The target is an ABM domain-containing protein.

Target sequence: MEQAARERITLVEVLERTAPFPVFTATVQAAVQRLESEGVSSLLSIQFHARPDDTEVGVVITFADSRQVMEHIRRISSWPEFKALLGVAKPVDVRVYGRLGEEAQAWLRTMNVVSKVFESPVAGFVR

Starting minibinder sequence: MSREEKAEFILSGIVALAVAIAETDDEELAGDYREIARRQVRMYRKVKGGDLDRETVKRRIKEDYPELSDEEVDEVVDLLFEVAS

Predicted complex (target, then binder):
């Protein structure tokens, strides 16, 4: 019996920015710089988009699989960059693409912002 | 974006963090902001290929925060260079 292929997990989030735009951008830049420079393998990609005159922030995060979601959360939980990020924005909507394991599902339920889960792939590719 | 443009973008964030540190009463948040600012200063040096310059920082603070008095600007400059040390 062949092992099922790992299923990529994508989170599409909307945040509400709660701090002045320059403080928010510096905080996000530092977090992203640390993730990139430390070669965090649990995270495939992360992108933040925001405007100075809009408190809505768009975020797209991808992981190799559900276990990597939890590895990522555990890794960053003590980081000053992550703690500061919680002080400058809060999640207001999360859409999940992919099949989550039980641990990740439980974690998402604690967030109380998941609006929809799309578990079943139909088609797609990544270059 | 040119190396100079990237450096200016990073500097804008450093200045904003220094002002936020000076304005907050929350010691834990200020500590977190200091850690972030130190990382951004290291990145600035790497991208710029040189150190922070007090005159450049002062000019940027005045540009981004025209409401600050000269005394307040000097305070933020001193704080920023304390973080950078």
């Amino acid at each position: 019996m062949e092992q099922a292929a790992r299923e990529r997990i994508t989170l599409v989030e909307v945040l509400e920015r709660t701090a002045p735009f320059p403080v928010f951008t510096a905080t996000v830049q530092a977090a992203v710089q640390r993730l990139e420079s430390e070669g965090v393998s649990s995270l495939l990609s992360i992108q933040f988009h925001a405007r100075p005159d809009d408190t809505e922030v768009g975020v797209v995060i991808t992981f190799a699989d559900s276990r990597q979601v939890m590895e990522h959360i555990r890794r960053i939980s003590s980081w000053p960059e992550f703690k500061a990020l919680l002080g400058v924005a809060k999640p207001v909507d999360v859409r999940v693409y992919g099949r989550l394991g039980e641990e990740a599902q439980a974690w998402l339920r604690t967030m109380n912002v998941v609006s929809k889960v799309f578990e079943s792939p139909v088609a797609g590719f990544v270059r | 974006m040119s190396r100079e443009e990237k450096a200016e973008f990073i500097l804008s964030g450093i200045v904003a963090l220094a002002v936020a540190i000076a304005e907050t009463d929350d010691e834990e948040l200020a500590g977190d902001y200091r850690e972030i600012a130190r990382r951004q200063v290291r990145m600035y040096r790497k991208v710029k290929g040189g150190d922070l310059d007090r005159e450049t920082v002062k000019r940027r603070i005045k540009e981004d925060y025209p409401e600050l008095s000269d005394e307040e600007v000097d305070e933020v400059v001193d704080l920023l260079f304390e973080v950078a040390s």

The structures and outcomes here are computed rather than measured, so read every effect on binding as a prediction.

## Design 1: A16T

What A16T produces in the starting binder is much tighter predicted binding. Position 16 lies in the binder's first helix, where alanine rests against target P22. Threonine keeps that contact and also reaches target V23 and A26. Its side chain branches at the beta carbon, close to the backbone, which probably lets it cover this nonpolar patch without needing much room.

The binder's second helix adjusts too: L29 and Y33 meet target A84, and D32 meets target P80, while Y33 leaves target V23 and I36 leaves target A30. This design becomes the running best.

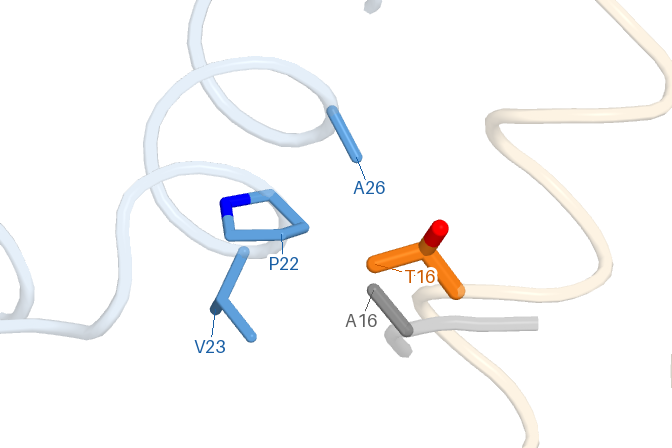
A16T, with the old side chain in gray, the new one in orange, and target P22, V23 and A26 in blue. Only one of the repeated predictions is pictured each time, with dashes for its possible hydrogen bonds; a bond that most other predictions lack is treated as absent in the text.

## Design 2: M43L

For binding to the target, M43L is predicted to be inconsequential. Methionine, in the binder's second helix, only grazes target S37, whereas leucine lies against target Q33. Binder Y33 also picks up contact with target V23 and a hydrogen bond to target T27. The added contacts bring no clear benefit, so a longer contact list need not mean a better design. The binder keeps M43.

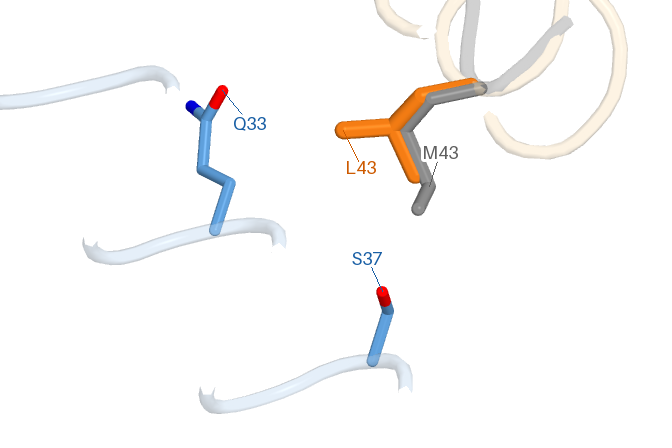
M43L beside target Q33 and S37.

## Design 3: I36N

There is reason to expect that I36N makes binding much weaker. Isoleucine, in the binder's second helix, sits against target P80 and E81. With asparagine, the binder cannot be placed reliably on the target, so its new contacts are unknown. A plausible explanation is that a polar amide poorly replaces the hydrocarbon covering the proline ring and the stem of the glutamate. The binder keeps I36.

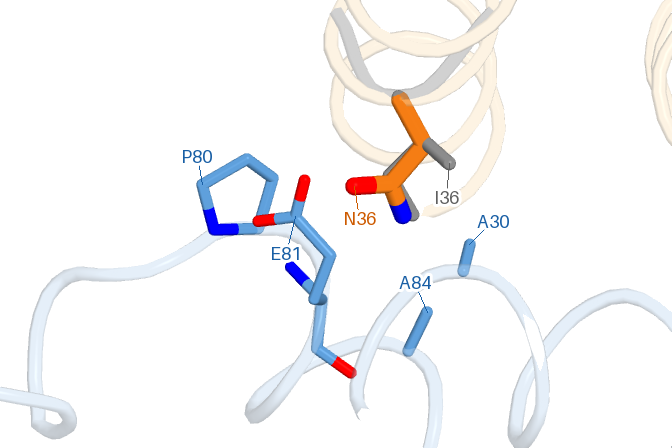
I36N, overlaid on the earlier design's pose, with target A30, P80, E81 and A84.

## Design 4: G13I

Carrying G13I, the modeled complex appears far more stable than the running best. Glycine, in the binder's first helix, has no side chain and hardly reaches target A26. Isoleucine extends to target Q29 and A30. It likely fills empty space with nonpolar surface, and replacing a flexible glycine may also steady the helix.

Elsewhere, binder Y33 gains contact with target V23 and a hydrogen bond to target T27, while binder Q40 loses contact with target A30. G13I joins A16T in the running best.

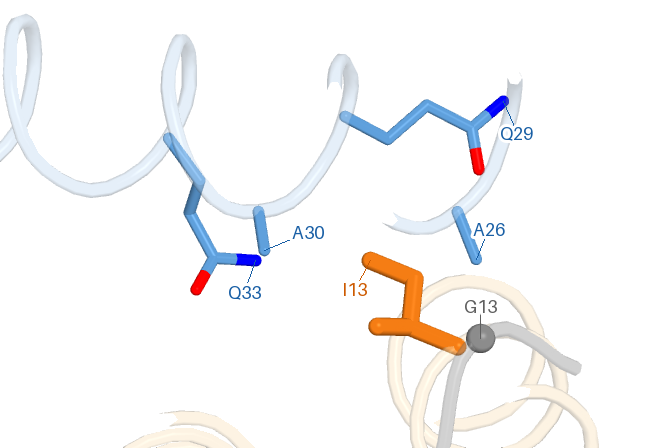
G13I among target A26, Q29, A30 and Q33.

## Design 5: T16S

Under T16S, the interface is expected to become weaker. In the running best, binder T16 nestles against target P22 and A26, which serine only brushes. The salt bridge between binder D32 and target K83 also disappears. Serine retains the hydroxyl but lacks the methyl group, suggesting that threonine's nonpolar bulk matters here. The binder keeps T16.

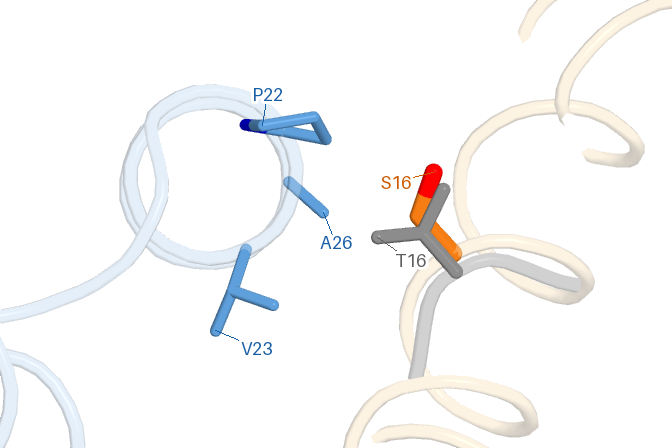
T16S next to target P22, V23 and A26.

## Design 6: T16F

When T16F is introduced into the running best, predicted binding declines sharply. Phenylalanine contacts target V23 and A26 but gives up target P22. Binder A20, L29 and D32 lose their packing against target V23, A84 and K83, respectively. Gains elsewhere, including a salt bridge from binder E28 to target K83, do not compensate. The ring is probably too large to fit without unseating its neighbors, and T16 stays.

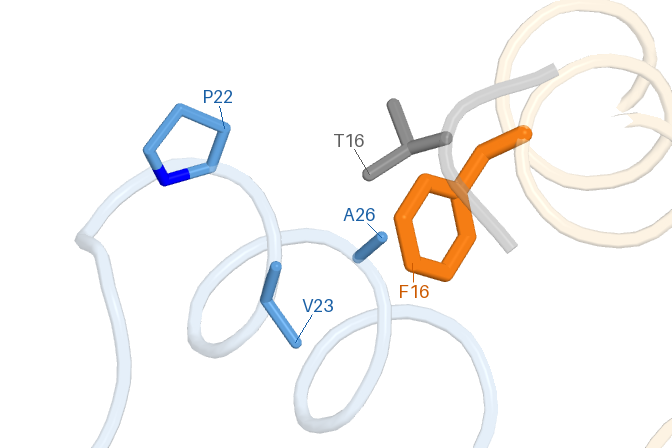
T16F with target P22, V23 and A26.

## Design 7: E35D

What E35D produces is essentially unaltered predicted binding. This change shortens an acidic side chain in the binder's second helix, and both versions touch target P80. Binder R39 gains a salt bridge to target E38, without an evident payoff. The position seems to tolerate either length, and the running best retains E35.

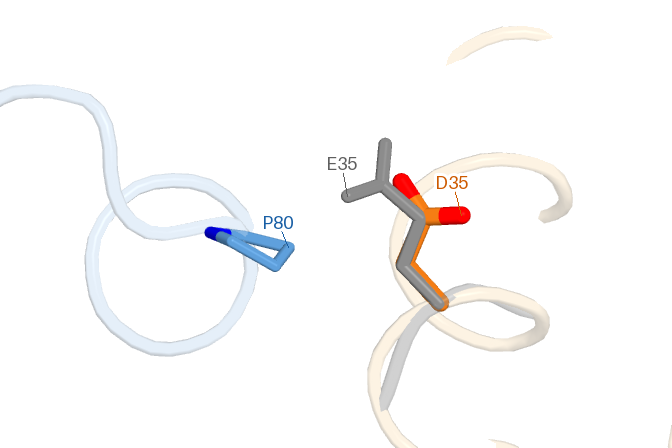
E35D alongside target P80.

## Design 8: A20Y

For binding to the target, A20Y is predicted to be very harmful. Alanine, in the binder's first helix, contacts target V23. Tyrosine additionally reaches target A19 and P20, and binder E28 gains a salt bridge to target K83.

However, binder L29 parts from target A84, binder Y33 parts from target V23, and binder Q40 loses its hydrogen bond to target Q33. Making room for the ring apparently disturbs the way the second helix sits. The binder keeps A20.

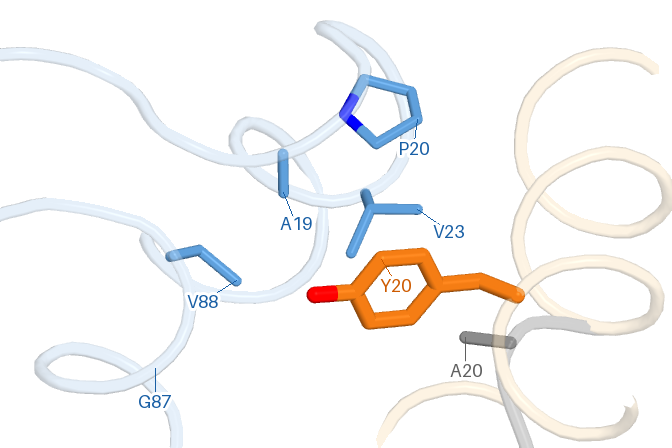
A20Y with target A19, P20, V23, G87 and V88.

## Design 9: Q40T

There is reason to expect that Q40T weakens binding greatly. Glutamine reaches from the binder's second helix to hydrogen-bond with target Q33, while threonine merely skims target A30. Binder Y33 also loses its contacts with target V23 and T27. Threonine can form hydrogen bonds, but it is probably too short to make this one. Q40 stays in the binder.

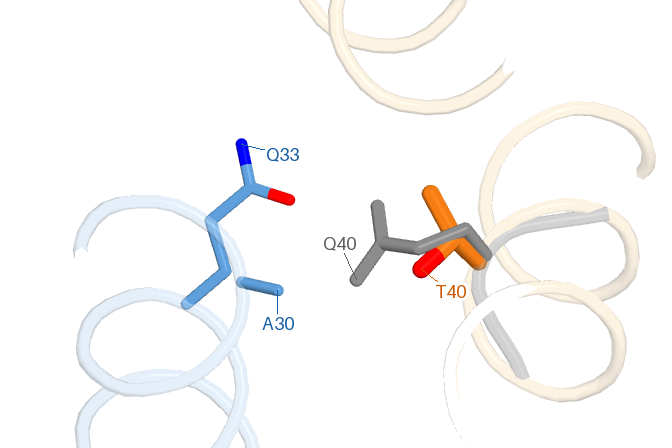
Q40T near target A30 and Q33.

## Design 10: Y33F

Carrying Y33F, the modeled complex appears more stable than the running best. Tyrosine, in the binder's second helix, contacts target V23 and A84 and hydrogen-bonds to target T27. Phenylalanine lacks the hydroxyl and gives up that bond, but keeps the nonpolar contacts and adds target V88. Burying a hydroxyl means stripping water from it, and in this greasy setting the hydrogen bond may not repay that cost.

Binder L29 also gains contact with target G87, binder D32 meets target A84, and binder R39 forms a salt bridge with target E38. Y33F is carried forward with A16T and G13I.

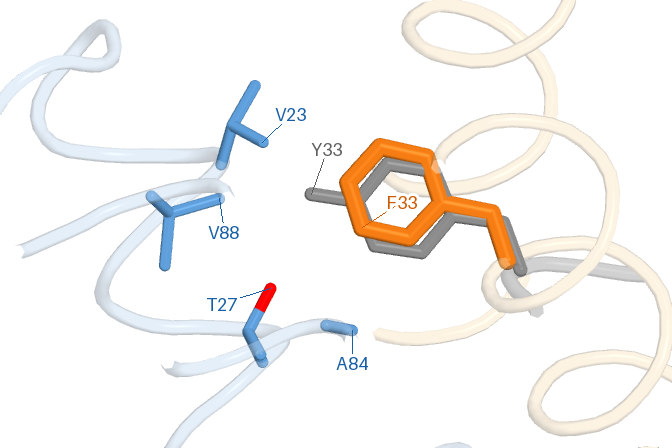
Y33F amid target V23, T27, A84 and V88.

## Design 11: R39E

Under R39E, the interface is predicted to weaken. Arginine, in the binder's second helix, forms salt bridges with target E38 and E81 and lies against target R34 despite their shared positive charge. Glutamate might seem a natural partner for that target arginine, yet it makes no lasting contact with the target. The neighboring acids appear to decide which charge suits this spot. The binder keeps R39.

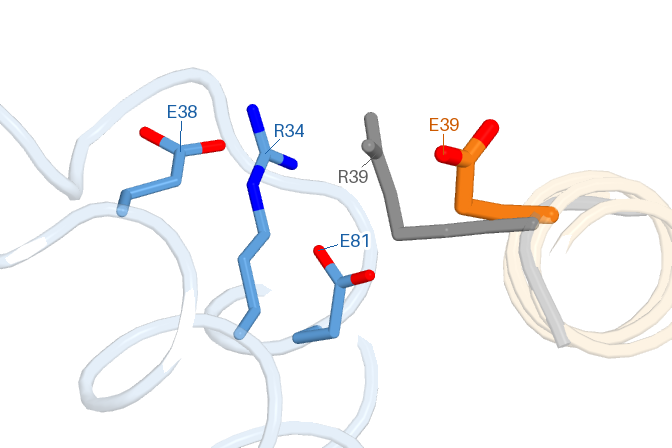
R39E with target R34, E38 and E81.

## Design 12: F9M

When F9M is introduced into the running best, predicted binding holds steady. Either side chain leans from the binder's first helix onto target Q29, suggesting that this contact does not require an aromatic ring. Binder I13 and L17 gain contact with target A26, to no clear advantage. F9 is retained.

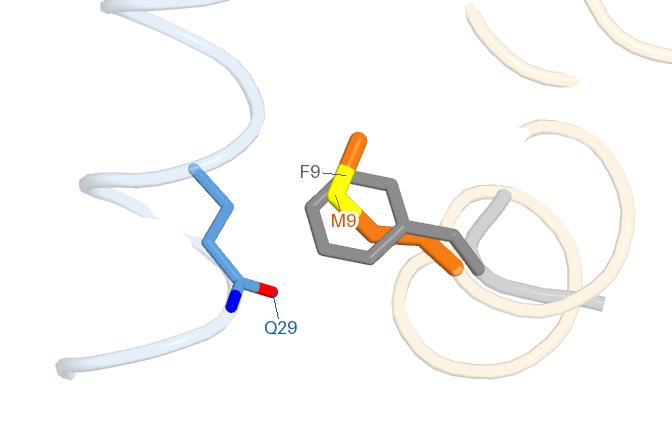
F9M beside target Q29.

## Design 13: T24E

What T24E produces is about the same predicted binding. Position 24 lies in a binder loop, and neither threonine nor glutamate touches the target consistently. Binder L17 gains contact with target A26, but the new charge probably remains in water, where it matters little. The running best keeps T24.

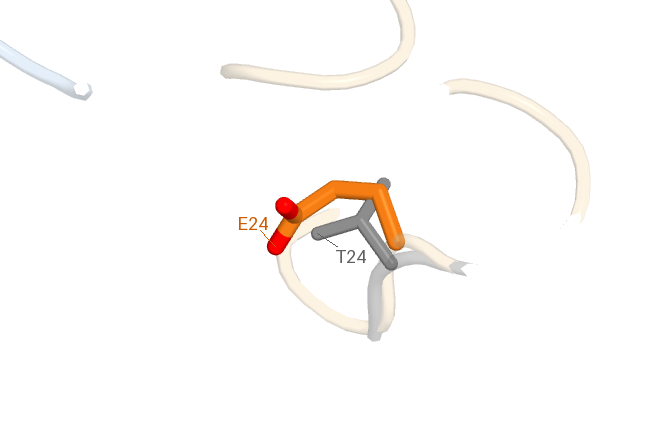
T24E, with no target residue near enough to be drawn.

## Design 14: F33N

For binding to the target, F33N is expected to be harmful. The binder's phenylalanine spans target V23, A84 and V88, whereas asparagine makes only a glancing contact with A84. Also lost are the contacts of binder L29 with target G87 and binder D32 with target A84, and the salt bridge from binder R39 to target E38. A small polar side chain presumably leaves this hydrophobic patch poorly covered. F33 stays.

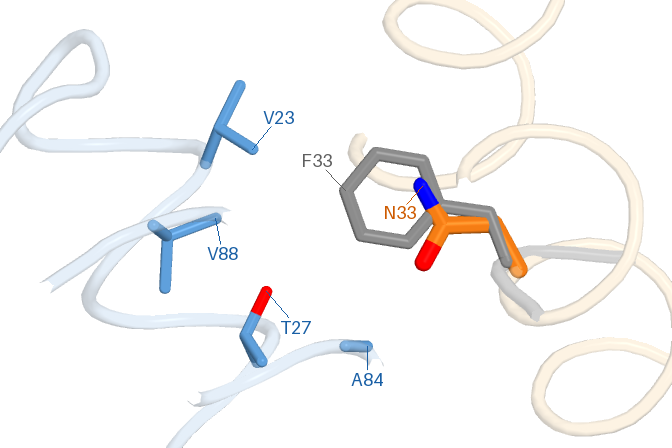
F33N with target V23, T27, A84 and V88.

## Design 15: T16M

There is reason to expect that T16M makes binding weaker. Binder T16 now contacts target P22, V23 and A26, and methionine lets go of V23. Binder L17 gains contact with target A26, but binder D32 loses target A84. Being nonpolar seems insufficient here: a long, flexible chain may fit less well than one with its bulk near the backbone. The binder keeps T16.

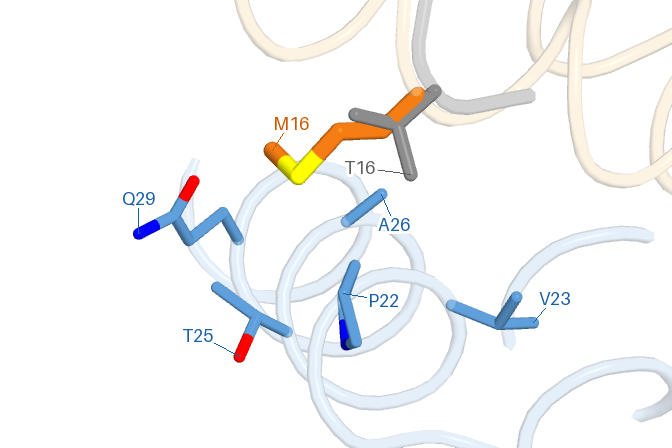
T16M among target P22, V23, T25, A26 and Q29.

## Design 16: T16V

Carrying T16V, the modeled complex appears about as stable as the running best. Valine has nearly threonine's shape, with a methyl in place of the hydroxyl, and it likewise contacts target P22, V23 and A26. Alongside the results for alanine, serine, phenylalanine and methionine, this suggests that a compact, beta-branched shape matters more than the hydroxyl. The running best retains T16.

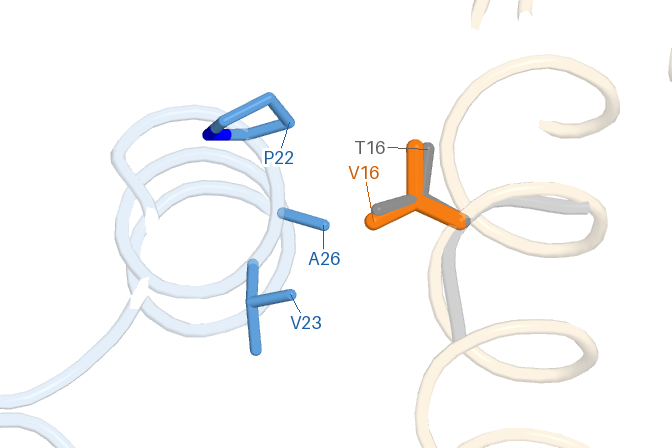
T16V beside target P22, V23 and A26.

## The overall best

Design 10, which combines G13I, A16T and Y33F, is the overall best and is predicted to bind far better than the starting sequence.

Final sequence: MSREEKAEFILSIIVTLAVAIAETDDEELAGDFREIARRQVRMYRKVKGGDLDRETVKRRIKEDYPELSDEEVDEVVDLLFEVAS

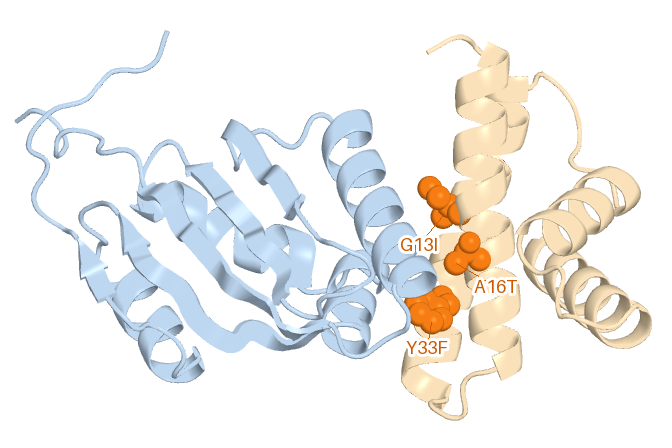
The whole final complex, with the target in pale blue, the binder in pale orange, and side chains that differ from the start as orange spheres.

## What this target wants from a binder

The predictions favor closely fitted, largely nonpolar contacts against the target's helices. On the binder's first helix, that means isoleucine at 13 against target Q29 and A30, threonine or valine at 16 against target P22, V23 and A26, and a small residue such as alanine at 20. On the second, it means phenylalanine at 33 against target V23, A84 and V88, and a hydrophobic residue such as isoleucine at 36 against target P80 and E81.

Among polar contacts, they favor glutamine at binder position 40, long enough to reach target Q33, and arginine at 39 to pair with target E38 and E81. Binder positions 9, 24, 35 and 43 tolerate the one substitution tried at each.

The predictions argue against glycine at binder position 13, undersized, long or bulky side chains at 16, a large ring at 20, small polar residues at 33 or 36, a negative charge at 39, and a shortened side chain at 40.